Student: The target is a TOBE domain-containing protein from Nostoc. What is its binding site like?

Target sequence: MNFISVTVSAVNDSGATVRLPGDATVMIPVKPKTLSVWDRATLGIRPKHLRLDRNNPSVNGEVLVVERLGKETYLYIKIAGGETIVVQTDGDNPARIHDYVPIYINGELCHLFDQKGEVIPKLMVIT

Starting minibinder: QSAYLSAEAQEDLQEMQREFERLARRRRRILAELRSTRSGSSRSRELRRQLEVVLERIPQERRFQAAYLRRAAQ

Modelled complex:
Amino acid sequence: MNFISVTVSAVNDSGATVRLPGDATVMIPVKPKTLSVWDRATLGIRPKHLRLDRNNPSVNGEVLVVERLGKETYLYIKIAGGETIVVQTDGDNPARIHDYVPIYINGELCHLFDQKGEVIPKLMVIT
Amino acid sequence: QSAYLSAEAQEDLQEMQREFERLARRRRRILAELRSTRSGSSRSRELRRQLEVVLERIPQERRFQAAYLRRAAQ
Repeated sequence: MNFISVTVSAVNDSGATVRLPGDATVMIPVKPKTLSVWDRATLGIRPKHLRLDRNNPSVNGEVLVVERLGKETYLYIKIAGGETIVVQTDGDNPARIHDYVPIYINGELCHLFDQKGEVIPKLMVIT
Repeated sequence: QSAYLSAEAQEDLQEMQREFERLARRRRRILAELRSTRSGSSRSRELRRQLEVVLERIPQERRFQAAYLRRAAQ
């Protein structure tokens, strides 16, 4: 699980919008009841739910470590604010140490934790 | 206890356990290589950087798992 320090920038019936290091925003469909704008929070997302995506970057970062395990590769990436996140990608992904890579964060796949470290419940997704 | 968890929550907890185990194996491998690597070398500095990342993430995986279990137990 990646943990990213964020601030709440908007709250409405659809959830909370959070501001990442580097000033991009992500909307997370969580119950907004206990959240206020300017609250500090923690965004959680699994390595396998992150994607390298040049077209829709949420954050960019420098690849510090490439861990190749055959079927999958783990990229350890330093983002703005100095935090390191891990992206799981295909085993044949061509990324190299020192590459700058664009990372997409899908808010639907995120978890949000309050200042006490408690998970904020997701809104029901009906499909 | 698992009877009280949704299939999605059980899958999430299994993924978190797999990630924790991967991190623990990586920590052991890094520490083993550091014992045979010359102090002050570029390889030693790279291994220490990798170790810092792993050591920060292990307690985060445990904290997230605990918070997830508390939420699922409600």

Tutor: The site is mostly strands and loops. The binder's two helices lie across nonpolar and aromatic target residues such as F3, V65, Y76 and F113, with charged ones such as R46, K48 and E67 alongside. All structures and outcomes here are computed, not measured.

Student: The first design makes R63T and R71F in binder helix 2. R63 has no stable contact, while R71 rests on target V119 and P121. Do these edits strengthen binding?

Tutor: No, predicted binding stays about the same, so the start remains the running best. T63 is also free, and F71 keeps target V119 but not P121. Arginine seems dispensable at both positions.

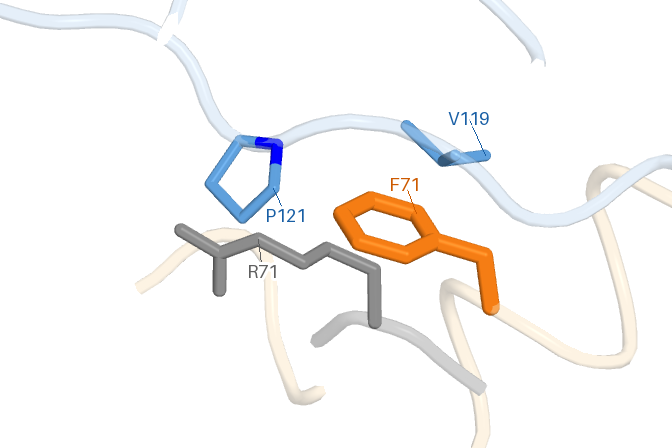
R71F beside target V119 and P121, with the old side chain gray, the new one orange and target residues blue. Throughout, dashed lines are the polar contacts of just the one model drawn; the description keeps to bonds found in a majority of the models.

Student: In helix 1, R26 forms a salt bridge with target E67. Would R26E, with R63D at the free position, change binding?

Tutor: Essentially no, by the prediction. E26 puts like charge beside target E67, and binder R70 loses its bridge to target E118. Neither salt bridge appears essential.

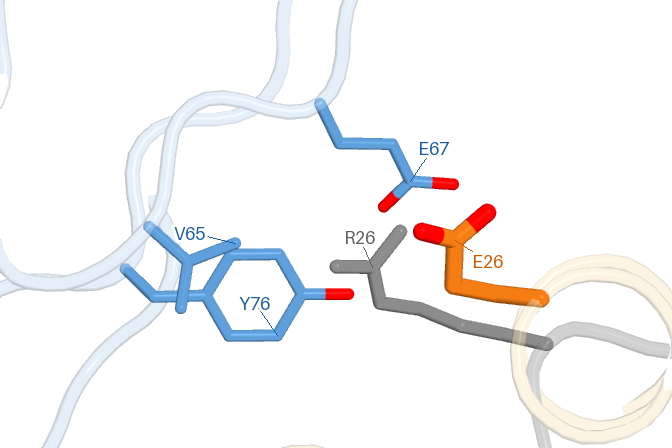
R26E with target V65, E67 and Y76.

Student: E61 in helix 2 touches target M1 and hydrogen-bonds to its backbone. Is E61F favourable or unfavourable?

Tutor: Neither; it looks neutral in the model. The ring settles on target F3 instead, perhaps trading a hydrogen bond for packing of similar worth.

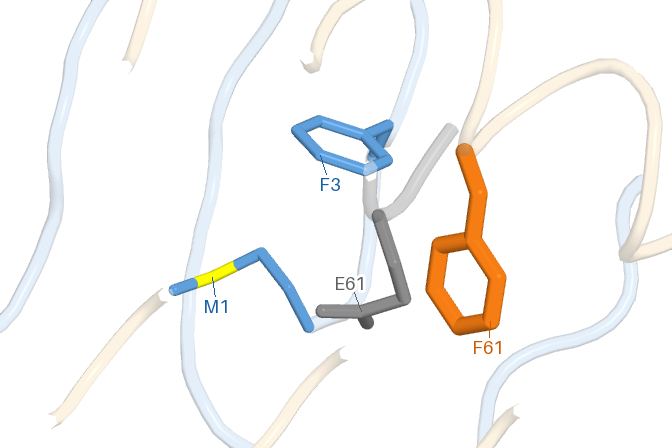
E61F with target M1 and F3.

Student: E11 in helix 1 only grazes target R46 and K48. Does E11D strengthen binding?

Tutor: No, expected binding is about the same. The shorter acid forms a salt bridge with target R46, but such pairs often gain little when water competes for both charges.

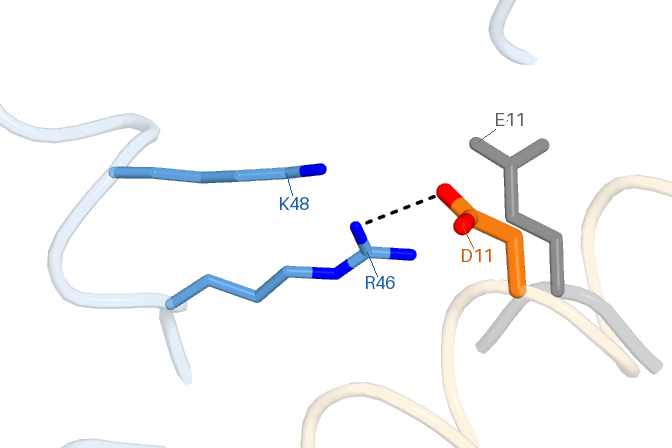
E11D with target R46 and K48.

Student: Next come E15Q, R22P and R29F, all in helix 1. E15 lies against target R46 and pairs with K48. R22 pairs with target E67, leans on Y74 and hydrogen-bonds to Y76, while binder R29 just brushes E67. Would binding differ?

Tutor: Yes, it is predicted to be far weaker, and the binder cannot be placed reliably. Proline is the likeliest cause, since it removes arginine's contacts and disrupts helical hydrogen bonding, but the other edits may contribute.

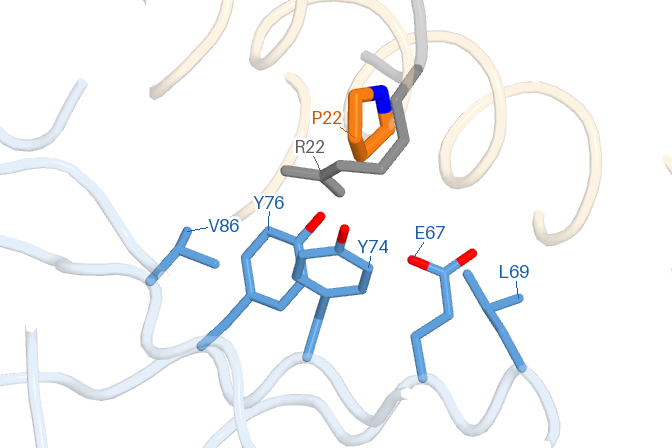
R22P with target E67, L69, Y74, Y76 and V86.

Student: Binder D12 pairs with target R46, V53 sits on target Y76 and T84, and Q60 meets target F3. Are D12N, V53N and Q60V together favourable or unfavourable?

Tutor: Unfavourable in the prediction, which gives no dependable arrangement to inspect. Neutralising an acid and putting a polar amide at a packing position could both hurt, though no edit is isolated.

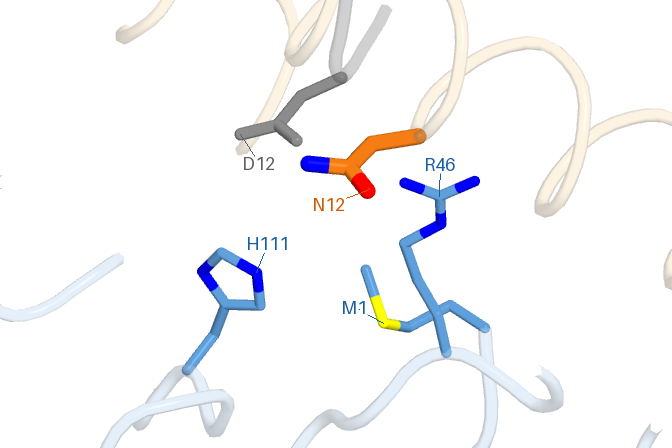
D12N with target M1, R46 and H111.

Student: F64 in helix 2 lies against target F3 and F113. Does F64Y, with R63H at the free position next door, strengthen binding?

Tutor: No, modelled binding hardly moves. H63 stays free, while Y64 keeps both aromatic partners and adds packing and a hydrogen bond with target T42. That bond may only repay the cost of taking the hydroxyl out of water.

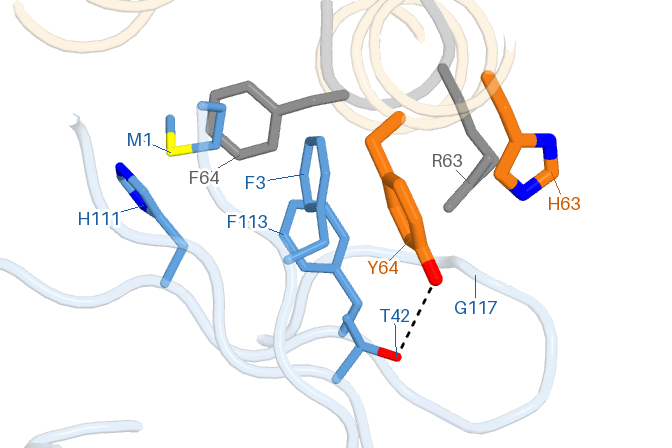
F64Y and R63H with target M1, F3, T42, H111, F113 and G117.

Student: Along helix 2, Q50 touches target V65, A67 touches target F113, and R70 pairs with target E118. Would Q50E, A67S and R70H make a difference?

Tutor: Essentially none is predicted. E50 still meets target V65, S67 only skims target G117, and H70 has no lasting partner. The lost contacts appear to be minor ones.

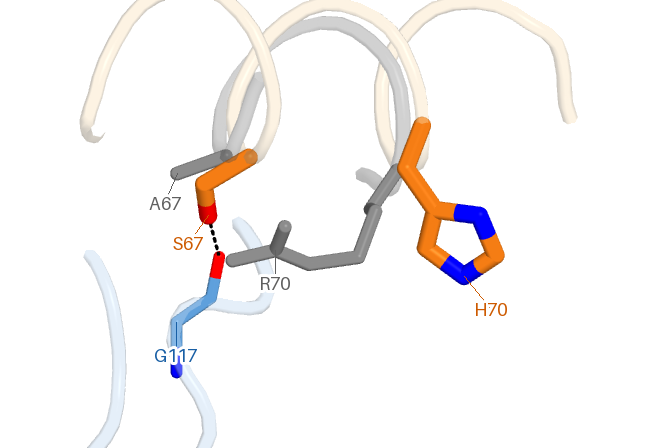
A67S and R70H near target G117, with the old binder laid onto the new pose.

Student: Binder A9 has no regular partner, R57 hydrogen-bonds to target N2 and the M1 backbone, and Y68 rests on target H111. Is the combination A9L, R57Q and Y68F favourable or unfavourable?

Tutor: Favourable, as computed, and all three carry forward in the new running best. L9 remains free, Q57 lightly touches target Y76, T84 and V86, and F68 nestles among target M1, H111, F113 and V119. Dropping the hydroxyl may let the ring fit this largely nonpolar patch, although the credit cannot be divided.

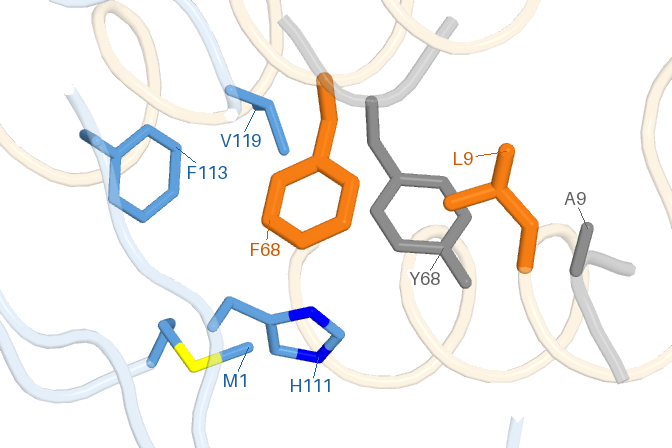
Y68F and A9L with target M1, H111, F113 and V119.

Student: E8 in helix 1 makes no consistent contact, and R71 still lies on target V119 and P121. Do E8Y and R71K strengthen binding?

Tutor: No, predicted binding is level with the running best. Y8 reaches target H111 and hydrogen-bonds to K122, while K71 keeps target V119. Packing lost at target P121, T84 and M1 may offset the gains.

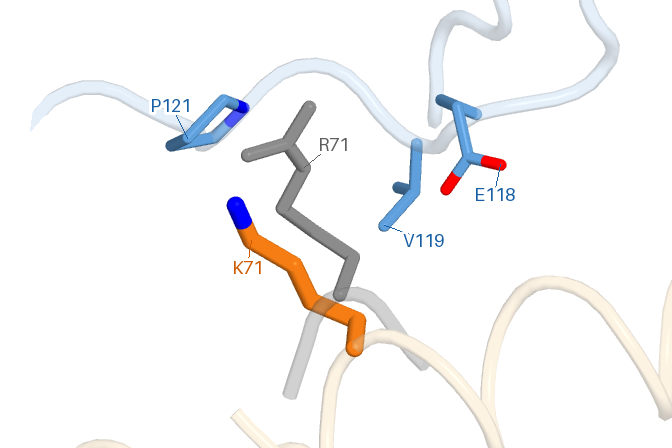
R71K with target E118, V119 and P121.

Student: Binder R26 now only brushes target V65 and E67, and F64 sits against target F3, T42 and F113. Would R26L and F64W alter binding?

Tutor: Yes, it is expected to be stronger, and both join the running best. L26 lies on target E67 and Y76, W64 keeps the phenylalanine's partners, and binder Q57 gains a hydrogen bond to the target T84 backbone. Leucine's packing or tryptophan's broader ring could each cover the surface better.

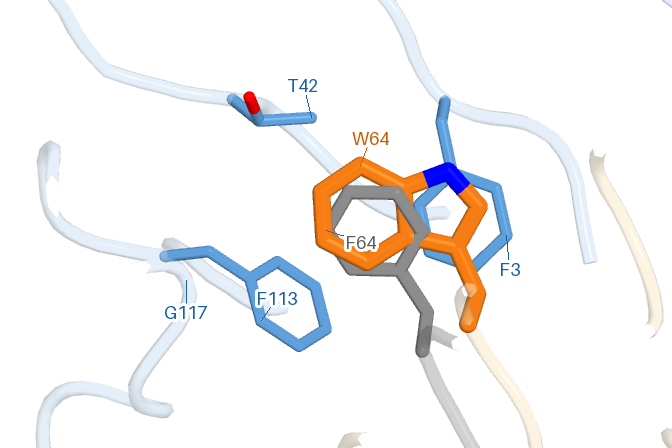
F64W with target F3, T42, F113 and G117.

Student: Binder V53 now sits among target L64, V65 and Y76, with Q57 and W64 as you describe. Are V53S, Q57E and W64R favourable or unfavourable?

Tutor: Very unfavourable in the model, with no trustworthy placement of the binder. Helix 2 probably cannot hold this largely nonpolar surface with a small hydroxyl group and new charges, which are costly to bury.

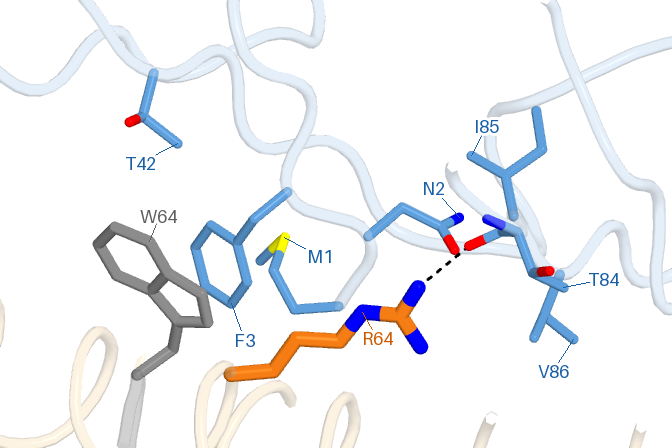
W64R with target M1, N2, F3, T42, T84, I85 and V86.

Student: In the running best, E8 pairs with target K122, and E46 in helix 2 scarcely reaches target I97. Do E8S and E46T strengthen binding?

Tutor: No, computed binding is much the same. S8 merely grazes target R46, and T46 remains marginal at target I97. The bridge to K122 seems expendable.

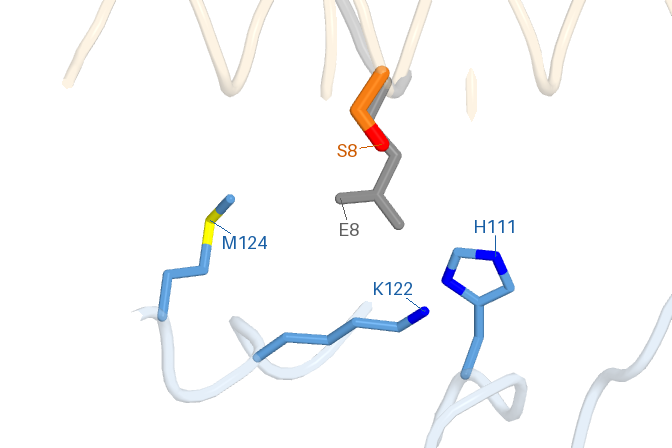
E8S with target H111, K122 and M124.

Student: Binder E11 now pairs with target R46, E46 skims target I97, and Q57 bonds to the target T84 backbone. Would E11Q, E46Y and Q57E change binding?

Tutor: Yes, it is predicted to weaken. Y46 gains packing on target I97, but Q11 loses the salt bridge, and E57 touches target T84 without the hydrogen bond. Glutamate lacks glutamine's donor group, which may matter here, as may the charge lost at position 11.

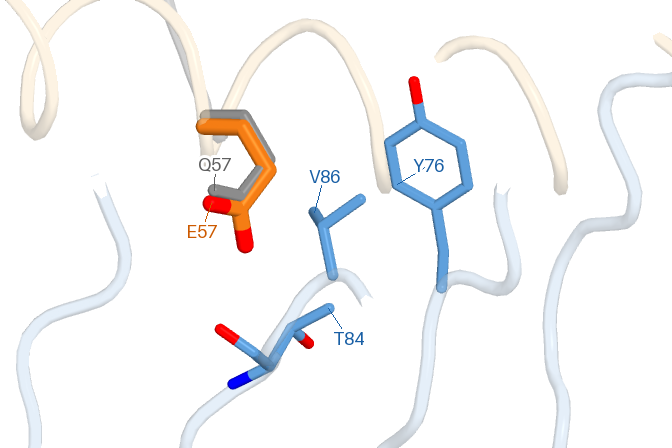
Q57E with target Y76, T84 and V86.

Student: Near the end of helix 2, R71 rests on target V119. Is R71N favourable or unfavourable?

Tutor: Favourable by the prediction, and it enters the running best. N71 hydrogen-bonds to the backbone of target G117 and V119 and lies against E118 and V119. Elsewhere, binder E8 and D12 gain packing on target H111, and R22 on target L69. A short amide seems to match this loop's backbone in a way that phenylalanine and lysine do not.

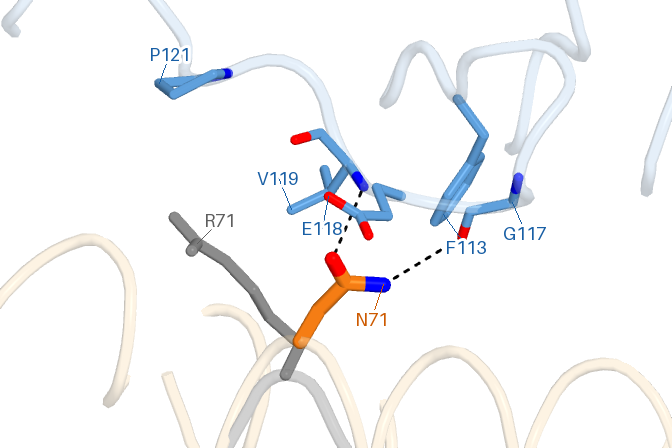
R71N with target F113, G117, E118, V119 and P121.

Student: Binder V53 contacts target L64, V65 and Y76, while R70 hardly reaches target K116. Do V53A and R70Y strengthen binding?

Tutor: No, modelled binding gets far weaker. A53 keeps only target L64, although Y70 gains packing and a hydrogen bond with target E118. Alanine probably leaves a gap. Every design replacing V53 fares worse, which supports that reading, though each includes other edits.

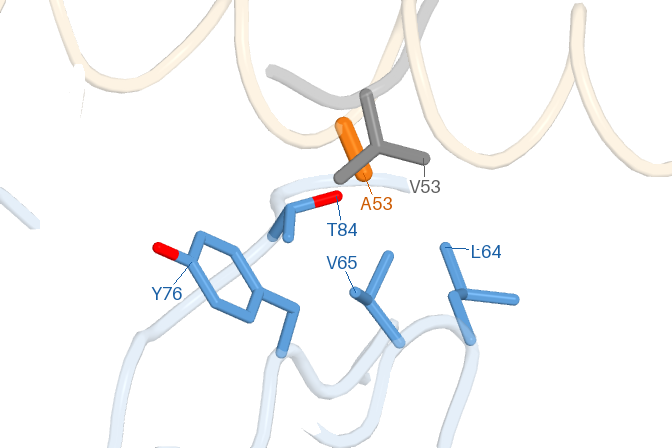
V53A with target L64, V65, Y76 and T84.

Student: Binder E15 leans on target R46 and pairs with K48. Would E15L alone make a difference?

Tutor: Yes, weaker binding is expected. Leucine still touches target R46 but cannot form the salt bridge, suggesting that this positive patch prefers an acid at position 15.

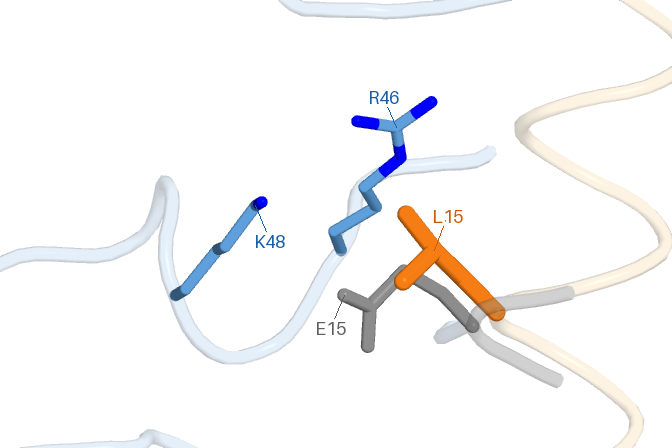
E15L with target R46 and K48.

Student: S2, at the start of helix 1, has no persistent contact. Is S2R favourable or unfavourable?

Tutor: Neither; it is computed to be neutral. R2 also finds no partner, probably because it lies too far from the target.

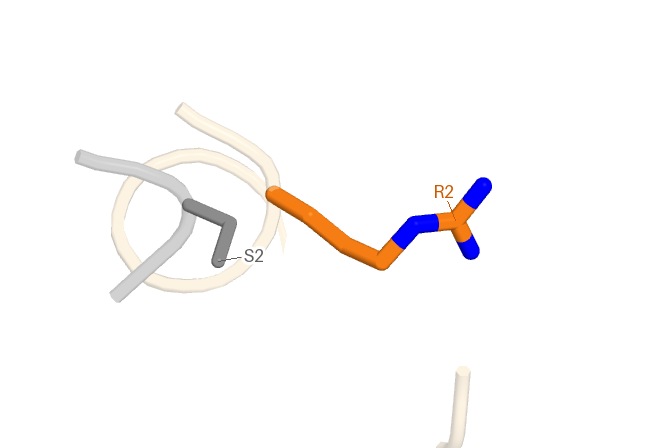
S2R, with no target residue close enough to be drawn.

Student: Y4 in helix 1 has no stable contact, and binder E61 hydrogen-bonds to the target M1 backbone. Do Y4G and E61N strengthen binding?

Tutor: Yes, predicted binding is far stronger, making this the running best. Neither new residue holds on to the target, and binder D12 and E19 lose packing on target H111 and P47, respectively. The contacts do not explain this gain.

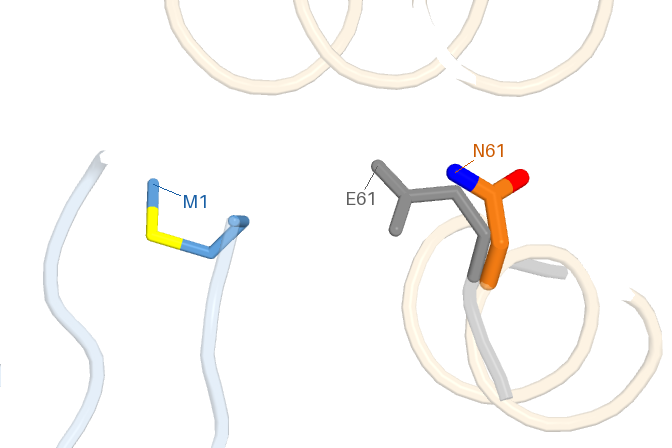
E61N with target M1.

Student: Which design is best overall?

Tutor: That one, carrying Y4G, A9L, R26L, R57Q, E61N, F64W, Y68F and R71N. It is predicted to bind far better than the start, with a confidently modelled interface.

Final sequence: QSAGLSAELQEDLQEMQREFERLARLRRRILAELRSTRSGSSRSRELRRQLEVVLEQIPQNRRWQAAFLRNAAQ

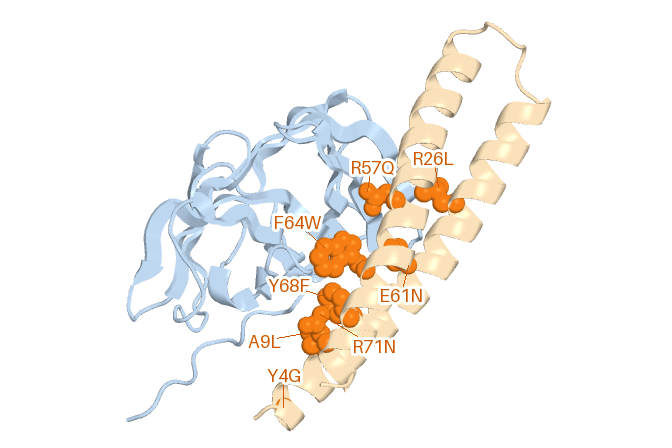
The whole final complex, with the target pale blue, the binder pale orange and side chains that differ from the start as orange spheres.

Student: So what does this target want from a binder?

Tutor: The predictions favour a nonpolar face on helix 2: valine at 53 against target L64, V65 and Y76, a large aromatic at 64 against target F3, T42 and F113, and phenylalanine at 68 against target M1, F3, H111 and F113. They also favour neutral amides that reach the target's backbone, Q57 at T84 and N71 at G117 and V119. Among the gains, only R71N is isolated.

On helix 1, they favour an acid at 15 facing target R46 and K48. The best design also has D12 paired with target R46, R22 spanning target E67, Y74 and Y76, and leucine at 26 beside it.

They argue against shrinking position 53 or making it polar, placing an acid at 57 or a charge at 64, removing the acid at 15, and putting proline within helix 1, though most of those warnings rest on combined edits. Extra contacts at the rim often bring no predicted benefit.